The target is a transposon-transfer assisting family protein from Flavonifractor plautii.

Target sequence (possibly a single domain): MFTVEEQTIINLYRQASSSMTRSELLAELTGALSVIDDLQLRGAVHHIITKLQAMDDQSFFSLRLEDALAPGLEA

Starting nanobody, numbered sequentially: QVQLQESGGGLVQPGGSLTLSCAASGYTSSIIYMGWFRQAPGKENEGVAAIKTGSGGTTYADSVKGRFTISRDNAKDTVYLRMNSLKPEDTAIYYCASIVYDERVRIYYMYWGQGTQVTVSS

The two are predicted to dock like this:
């Protein structure tokens, strides 16, 4: 299961691209991982990548991010 | 590169009110959201409220809607969480968080405060 921080990060990427697939998110995070210097952030991103790799596309499509901060709400 | 300092926690009776503050310093111009999370004893961390620094758009967890209000003072890089009608289940450590977007590496970073205790005692 994704932690609340992980859910928030995934939610932010999904809000930036409303049709983002599991493969597209994996590509984005993998690219970011290669350039992150902060060891704790690299670990957090790596954990998200590992969890995404362990699930199938249907499970990703159905994923609910219930505890995420919802930063894209309109005023 | 963003530092967050919380204040305003304490002990209150059920039905009481508190206002939490969170002051941001450092690279504050890159902050896109500020918000509050909380962790009650024996529970997972959960999002409480957030405010978008640009538009001022807000979001709230269902459990606090109508009772909590988040607001921001843009001139001071400070957010407030006004908590009214407090209940024992609101007892938790409240963490301020900020979200920064680094456009060069296309990653979202979260920075966390150290937390402030809110205890609602019947």
């Amino acid at each position: 299961m994704f932690t609340v921080e992980e859910q928030t990060i995934i939610n932010l990427y999904r809000q930036a691209s409303s049709s983002m697939t599991r493969s597209e998110l994996l590509a984005e995070l993998t690219g970011a991982l290669s350039v992150i210097d902060d060891l704790q952030l690299r670990g957090a991103v790596h954990h998200i990548i590992t969890k995404l790799q362990a699930m199938d596309d249907q499970s990703f499509f159905s994923l609910r991010l219930e505890d995420a901060l919802a930063p894209g709400l309109e005023a | 590169q963003v530092q967050l300092q919380e204040s305003g926690g304490g002990l209150v009776q059920p039905g009481g009110s508190l206002t939490l503050s969170c002051a941001a310093s450092g690279y504050t111009s890159s902050i896109i959201y500020m918000g509050w999370f909380r962790q009650a004893p024996g529970k997972e961390n959960e999002g409480v409220a957030a405010i978008k620094t640009g538009s001022g758009g807000t979001t709230y967890a269902d459990s606090v809607k109508g009772r909590f209000t988040i607001s921001r003072d843009n001139a001071k890089d400070t957010v407030y969480l006004r908590m009214n009608s407090l209940k024992p289940e609101d007892t938790a450590i409240y963490y301020c968080a900020s979200i920064v977007y680094d456009e060069r590496v296309r990653i979202y970073y979260m920075y966390w405060g150290q937390g402030t205790q809110v205890t609602v005692s019947s």

All structures and binding effects described here are predicted by computation, not measured experimentally.

## Trial 1: G57A

The predicted effect of G57A on binding is neutral. In the binder's CDR2, Gly57 grazes target Leu73, and alanine grazes target Glu74 instead. The added methyl group finds little to engage, and the starting design remains the current lead.

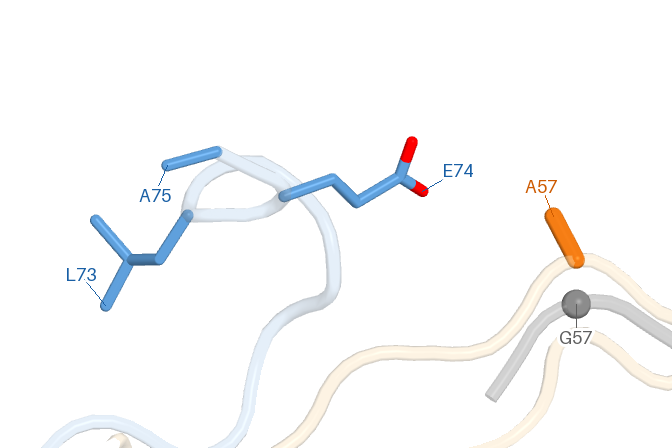
G57A near target Leu73, Glu74 and Ala75, with the old side chain gray, the new one orange and target residues blue. Only one of the repeated predictions is pictured each time, with dashes for its possible hydrogen bonds; the text follows the consensus of the predictions, so the two can differ.

## Trial 2: Y109N

With Y109N, the binder is expected to bind less tightly. Tyr109 in CDR3 rests against target Leu41, and a small, polar asparagine probably cannot cover that hydrophobic side chain as the ring does. The mutant has no reliable modelled placement and is discarded.

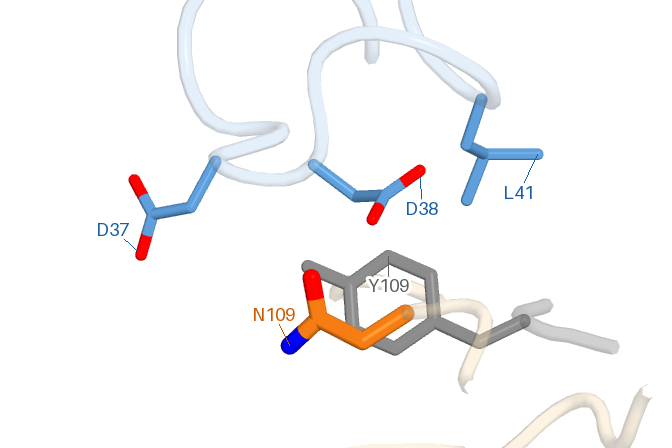
Y109N with target Asp37, Asp38 and Leu41.

## Trial 3: Y33G+M110H

For Y33G+M110H, predicted binding falls sharply. Tyr33 in CDR1 contacts target Leu12 and Pro71, while Met110 in CDR3 lies along target Glu5 and Thr8. Glycine removes the aromatic ring, and histidine replaces a flexible nonpolar chain with a polar ring. Either could be responsible, and the complex is too uncertain to show new contacts. Neither is kept.

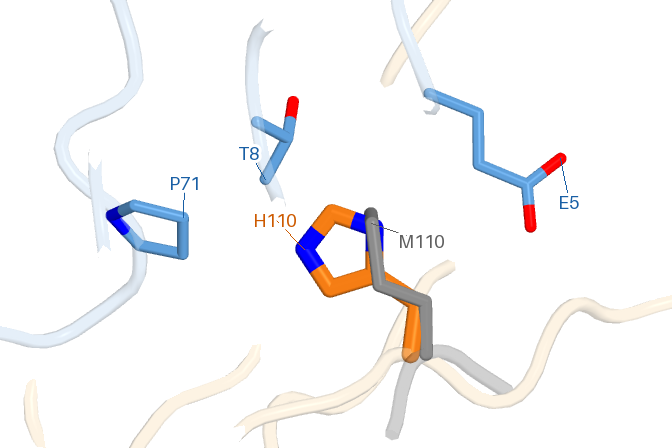
M110H with target Glu5, Thr8 and Pro71.

## Trial 4: Y33N+M110Q

Adding Y33N+M110Q should make predicted binding weaker. Polar amides replace the binder's ring against target Leu12 and Pro71 and its thioether chain against target Glu5 and Thr8. Lost nonpolar packing is a plausible cause, but no dependable binding mode emerges and the two effects cannot be separated. The pair is rejected.

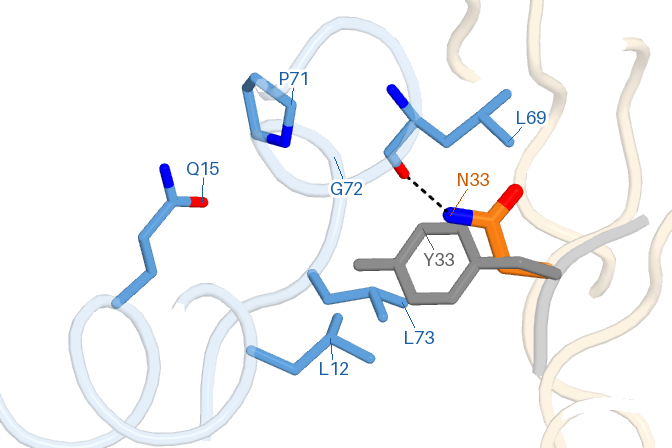
Y33N with target Leu12, Gln15, Leu69, Pro71, Gly72 and Leu73.

## Trial 5: M110L

Given M110L, the binder is predicted to bind about as well as before. Leucine keeps methionine's contact with target Thr8 and exchanges target Glu5 for Ile9. Binder Phe37 and Ile107 pick up target Ala68 and Ile36, respectively, while binder Arg106 loses a backbone hydrogen bond to target Tyr13. These changes appear to balance, and Met110 stays.

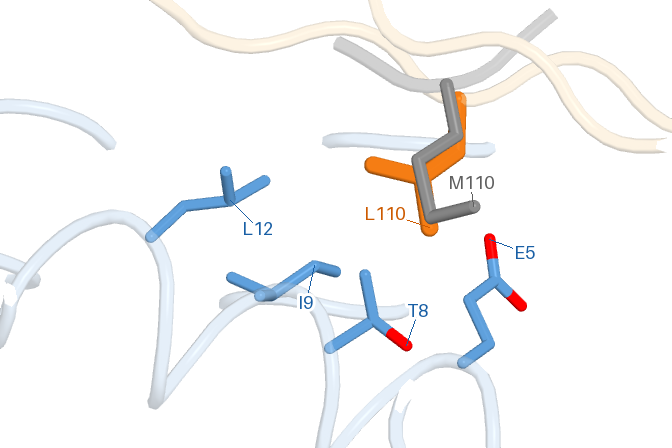
M110L with target Glu5, Thr8, Ile9 and Leu12.

## Trial 6: K52R

Following K52R, the modelled complex is about equally stable. Lys52 in CDR2 only brushes target Pro71, and arginine, also positive, makes no lasting contact. A like-charge approach between binder Glu46 and target Asp67 disappears without evident benefit. The current lead is unchanged.

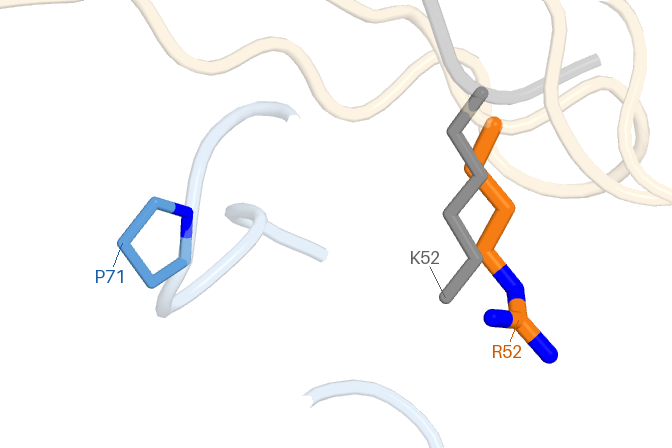
K52R with target Pro71.

## Trial 7: A50M+I107L

The prediction for A50M+I107L is enhanced binding. In CDR3, Ile107 contacts target Tyr13, Ala32 and Val45, whereas leucine gives up Tyr13 and adds Ile36 and Leu41. Branching farther from the backbone may suit this hydrophobic cluster. In CDR2, Met50 meets target Leu69, as alanine does.

Binder Thr59 also gains target Leu69 while framework Phe37 loses it, and binder Glu46 no longer sits near the like charge of target Asp67. Neither mutation can be credited alone, and both enter the current lead.

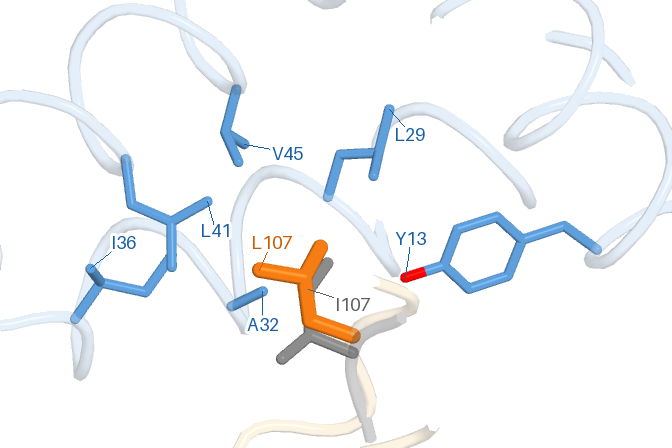
I107L with target Tyr13, Leu29, Ala32, Ile36, Leu41 and Val45.

## Trial 8: Y108V

With Y108V, the binder is expected to bind much less tightly. Tyr108 in CDR3 lies against Leu12 and Tyr13 on a target helix. Valine is hydrophobic but probably too short to replace the ring's broad surface, and the mutant cannot be placed with confidence. Tyr108 is retained.

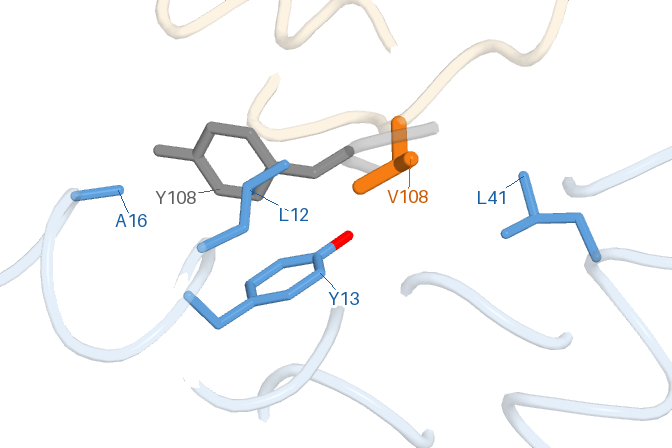
Y108V with target Leu12, Tyr13, Ala16 and Leu41.

## Trial 9: T59I

For T59I, binding is predicted to rise. Thr59 in CDR2 contacts target Leu69, and isoleucine keeps that contact while reaching target Glu74. Binder Tyr33 also gains a hydrogen bond to that glutamate. A larger, nonpolar side chain may seat the target's C-terminal loop better, and T59I joins the current lead.

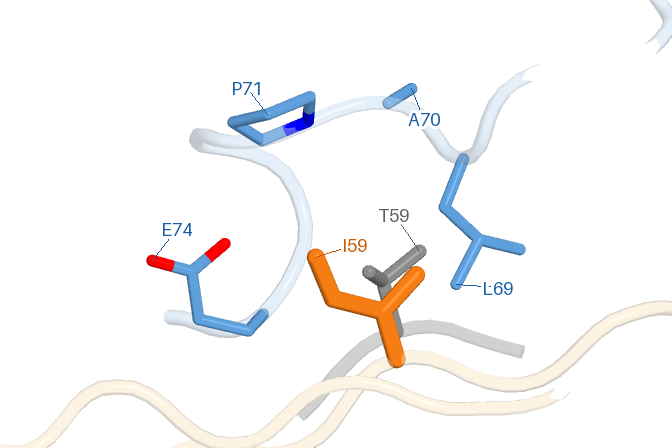
T59I with target Leu69, Ala70, Pro71 and Glu74.

## Trial 10: T53V+D102S

Adding T53V+D102S should tighten predicted binding. Neither position 53 in CDR2 nor position 102 in CDR3 touches the target consistently, before or after, so the contacts do not explain the gain. Altered loop shape or removal of a negative charge facing an acidic target could contribute, but both ideas are speculative. The two mutations are carried forward.

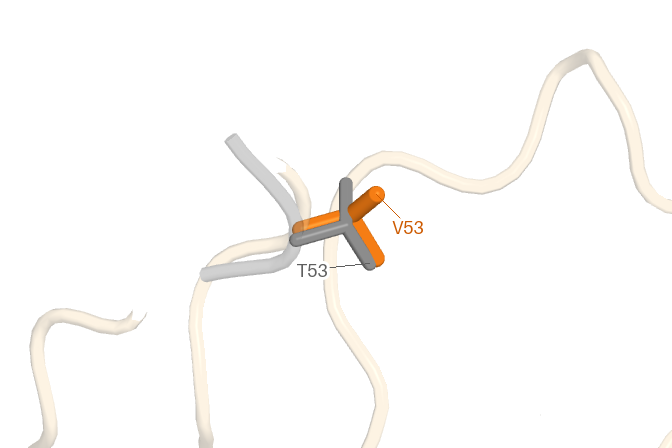
T53V, with no target residue close enough to draw.

## Trial 11: T58Y+Y108A

Given T58Y+Y108A, the binder is predicted to bind far worse. In the current lead, Thr58 in CDR2 forms a backbone-to-backbone hydrogen bond with target Ala75, and Tyr108 covers target Leu12 and Tyr13. The mutant yields no trustworthy arrangement. Since Y108V alone is predicted to be very damaging, losing that ring may suffice, leaving the effect of T58Y unknown. Both are dropped.

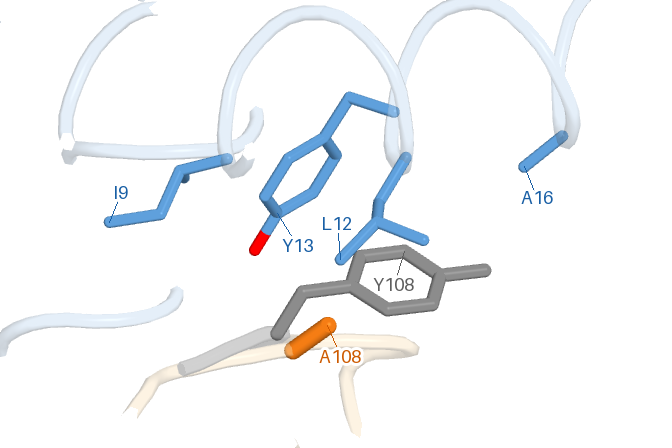
Y108A with target Ile9, Leu12, Tyr13 and Ala16.

## Trial 12: I32E+M50A

Following I32E+M50A, the modelled complex is much less stable. Met50 now spans target Leu69 and Pro71, whereas alanine reaches only Leu69. Binder Tyr33 loses its packing and hydrogen bond with target Glu74, binder Thr58 loses its bond to target Ala75, and binder Glu44 approaches the like charge of target Asp67.

The grip on the target's C-terminal loop thus appears to loosen. Position 32 in CDR1 makes no stable contact as either residue, but the new charge could act indirectly, so M50A cannot be blamed alone. The pair is discarded.

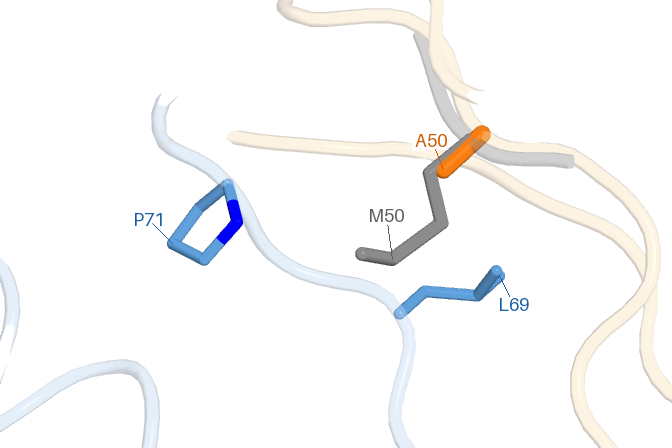
M50A with target Leu69 and Pro71.

## Trial 13: V105A

The predicted effect of V105A is stronger binding. Val105 in CDR3 contacts target Val35, whereas alanine meets target Ala32 and the binder's neighboring Arg104 takes over Val35. This suggests a modest resettling of the loop against the target. V105A enters the current lead.

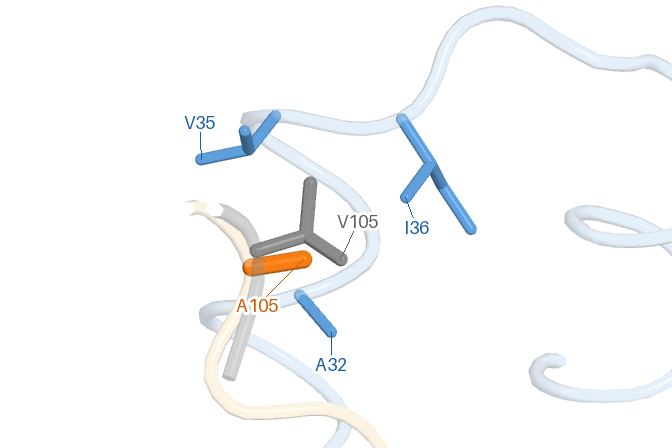
V105A with target Ala32, Val35 and Ile36.

## Trial 14: A105I

With A105I, the binder is expected to bind about as tightly. Isoleucine trades alanine's contact with target Ala32 for Val35, which binder Arg104 releases, and binder Lys52 gains a contact with target Glu74. Because this larger residue is tolerated, size alone does not explain alanine's advantage over valine. Ala105 stays.

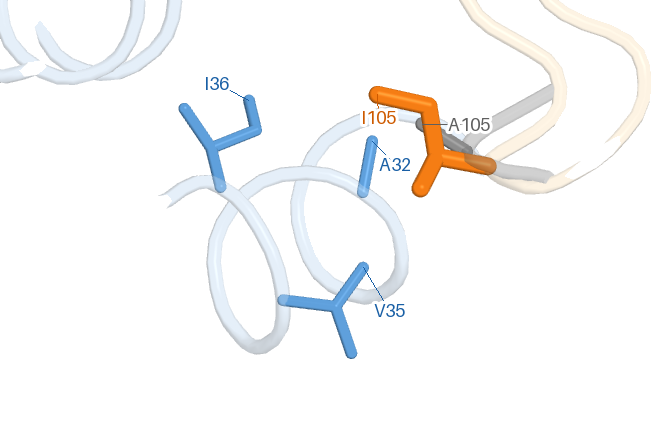
A105I with target Ala32, Val35 and Ile36.

## Trial 15: K52N

For K52N, predicted binding holds roughly steady. Binder Lys52 makes only glancing contact with target Glu74, while asparagine forms a hydrogen bond to it. An exposed bond competes with water, and the lost positive charge may offset any gain. The mutation is not adopted.

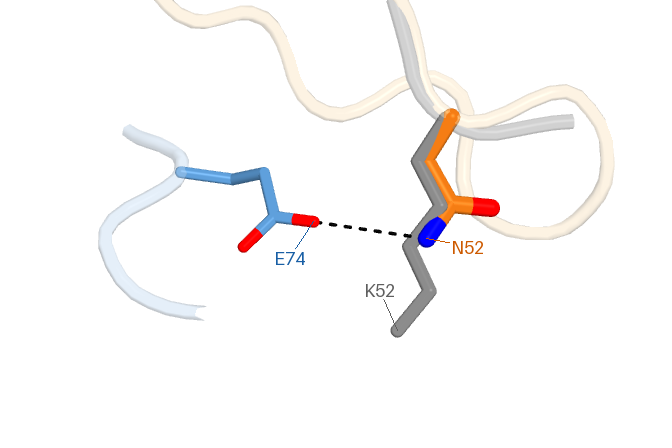
K52N with target Glu74.

## Trial 16: G57D+T58D

Adding G57D+T58D should weaken predicted binding. Binder Gly57 lightly touches target Glu74 and Ala75, and binder Thr58 hydrogen-bonds to the Ala75 backbone. Neither aspartate maintains a contact. Repulsion from the target's acidic C-terminal end is a plausible cause, though the mutations are not tested separately. Both are rejected.

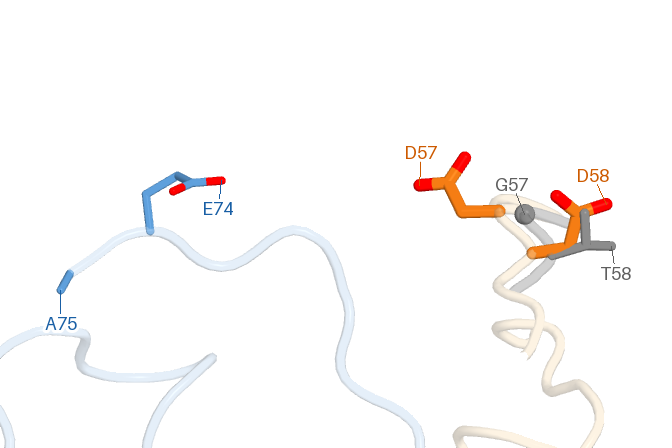
G57D+T58D with target Glu74 and Ala75.

## Trial 17: L107V

Given L107V, the binder is predicted to bind far worse. Leu107 contacts target Ala32, Ile36, Leu41 and Val45, but valine retains only Ala32. The backbone hydrogen bond between framework Gly47 and target Asp67 is also lost. Since isoleucine, likewise β-branched, reaches Val45 in the starting design, valine's shorter length is the likelier problem. Leu107 is retained.

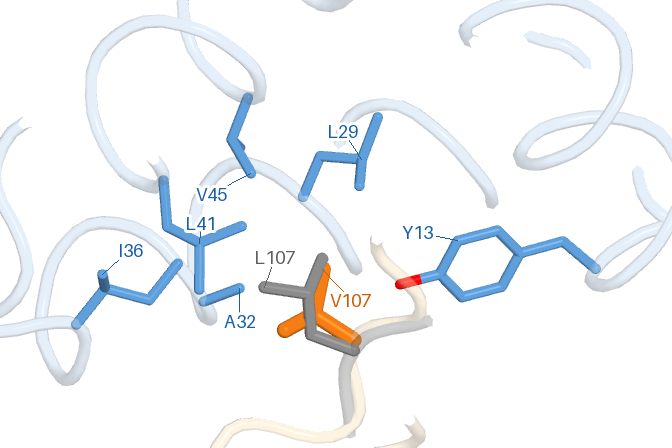
L107V with target Tyr13, Leu29, Ala32, Ile36, Leu41 and Val45.

## Final design and target preferences

The best design carries A50M+T53V+T59I+D102S+V105A+I107L. It is predicted to bind far better than the starting nanobody, with a confidently modelled interface.

Final sequence: QVQLQESGGGLVQPGGSLTLSCAASGYTSSIIYMGWFRQAPGKENEGVAMIKVGSGGTIYADSVKGRFTISRDNAKDTVYLRMNSLKPEDTAIYYCASIVYSERARLYYMYWGQGTQVTVSS

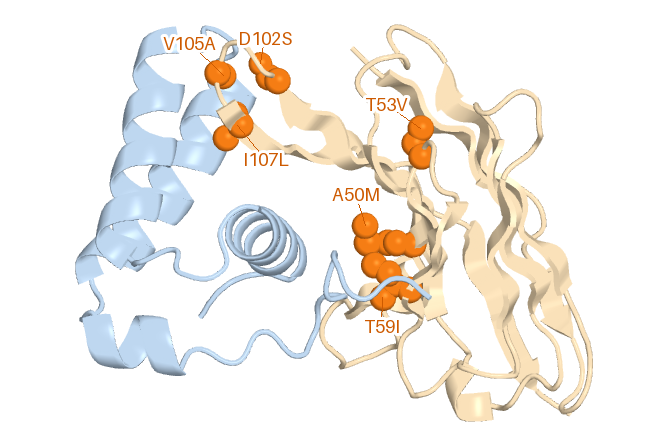
The final complex, with the target pale blue, the binder pale orange and side chains that differ from the start as orange spheres.

The predictions favor substantial hydrophobic side chains in CDR3. Binder position 107 suits leucine, which reaches target Ala32, Ile36, Leu41 and Val45. Tyrosines are favored at 108, against target Leu12 and Tyr13, and at 109, against target Leu41. Position 110 accepts methionine or leucine, and 105 alanine or isoleucine. Binder Arg106 forms a salt bridge with target Glu28, and framework Phe37 and Trp112 meet target Val4 and Glu5, though none of these is tested by mutation.

Against the target's C-terminal loop, the predictions favor isoleucine at binder position 59, with Met50 covering target Leu69 and Tyr33 contacting target Pro71 and Glu74. Evidence for the latter two comes only from paired mutations, as does that for Val53 and Ser102. Backbone hydrogen bonds link binder Gly47 and Thr58 to target Asp67 and Ala75, while binder position 52 tolerates lysine, arginine or asparagine.

The predictions disfavor shortening binder residues 107 to 109, replacing Tyr33 and Met110 together with small or polar residues, and placing a pair of acidic side chains beside target Glu74 and Ala75.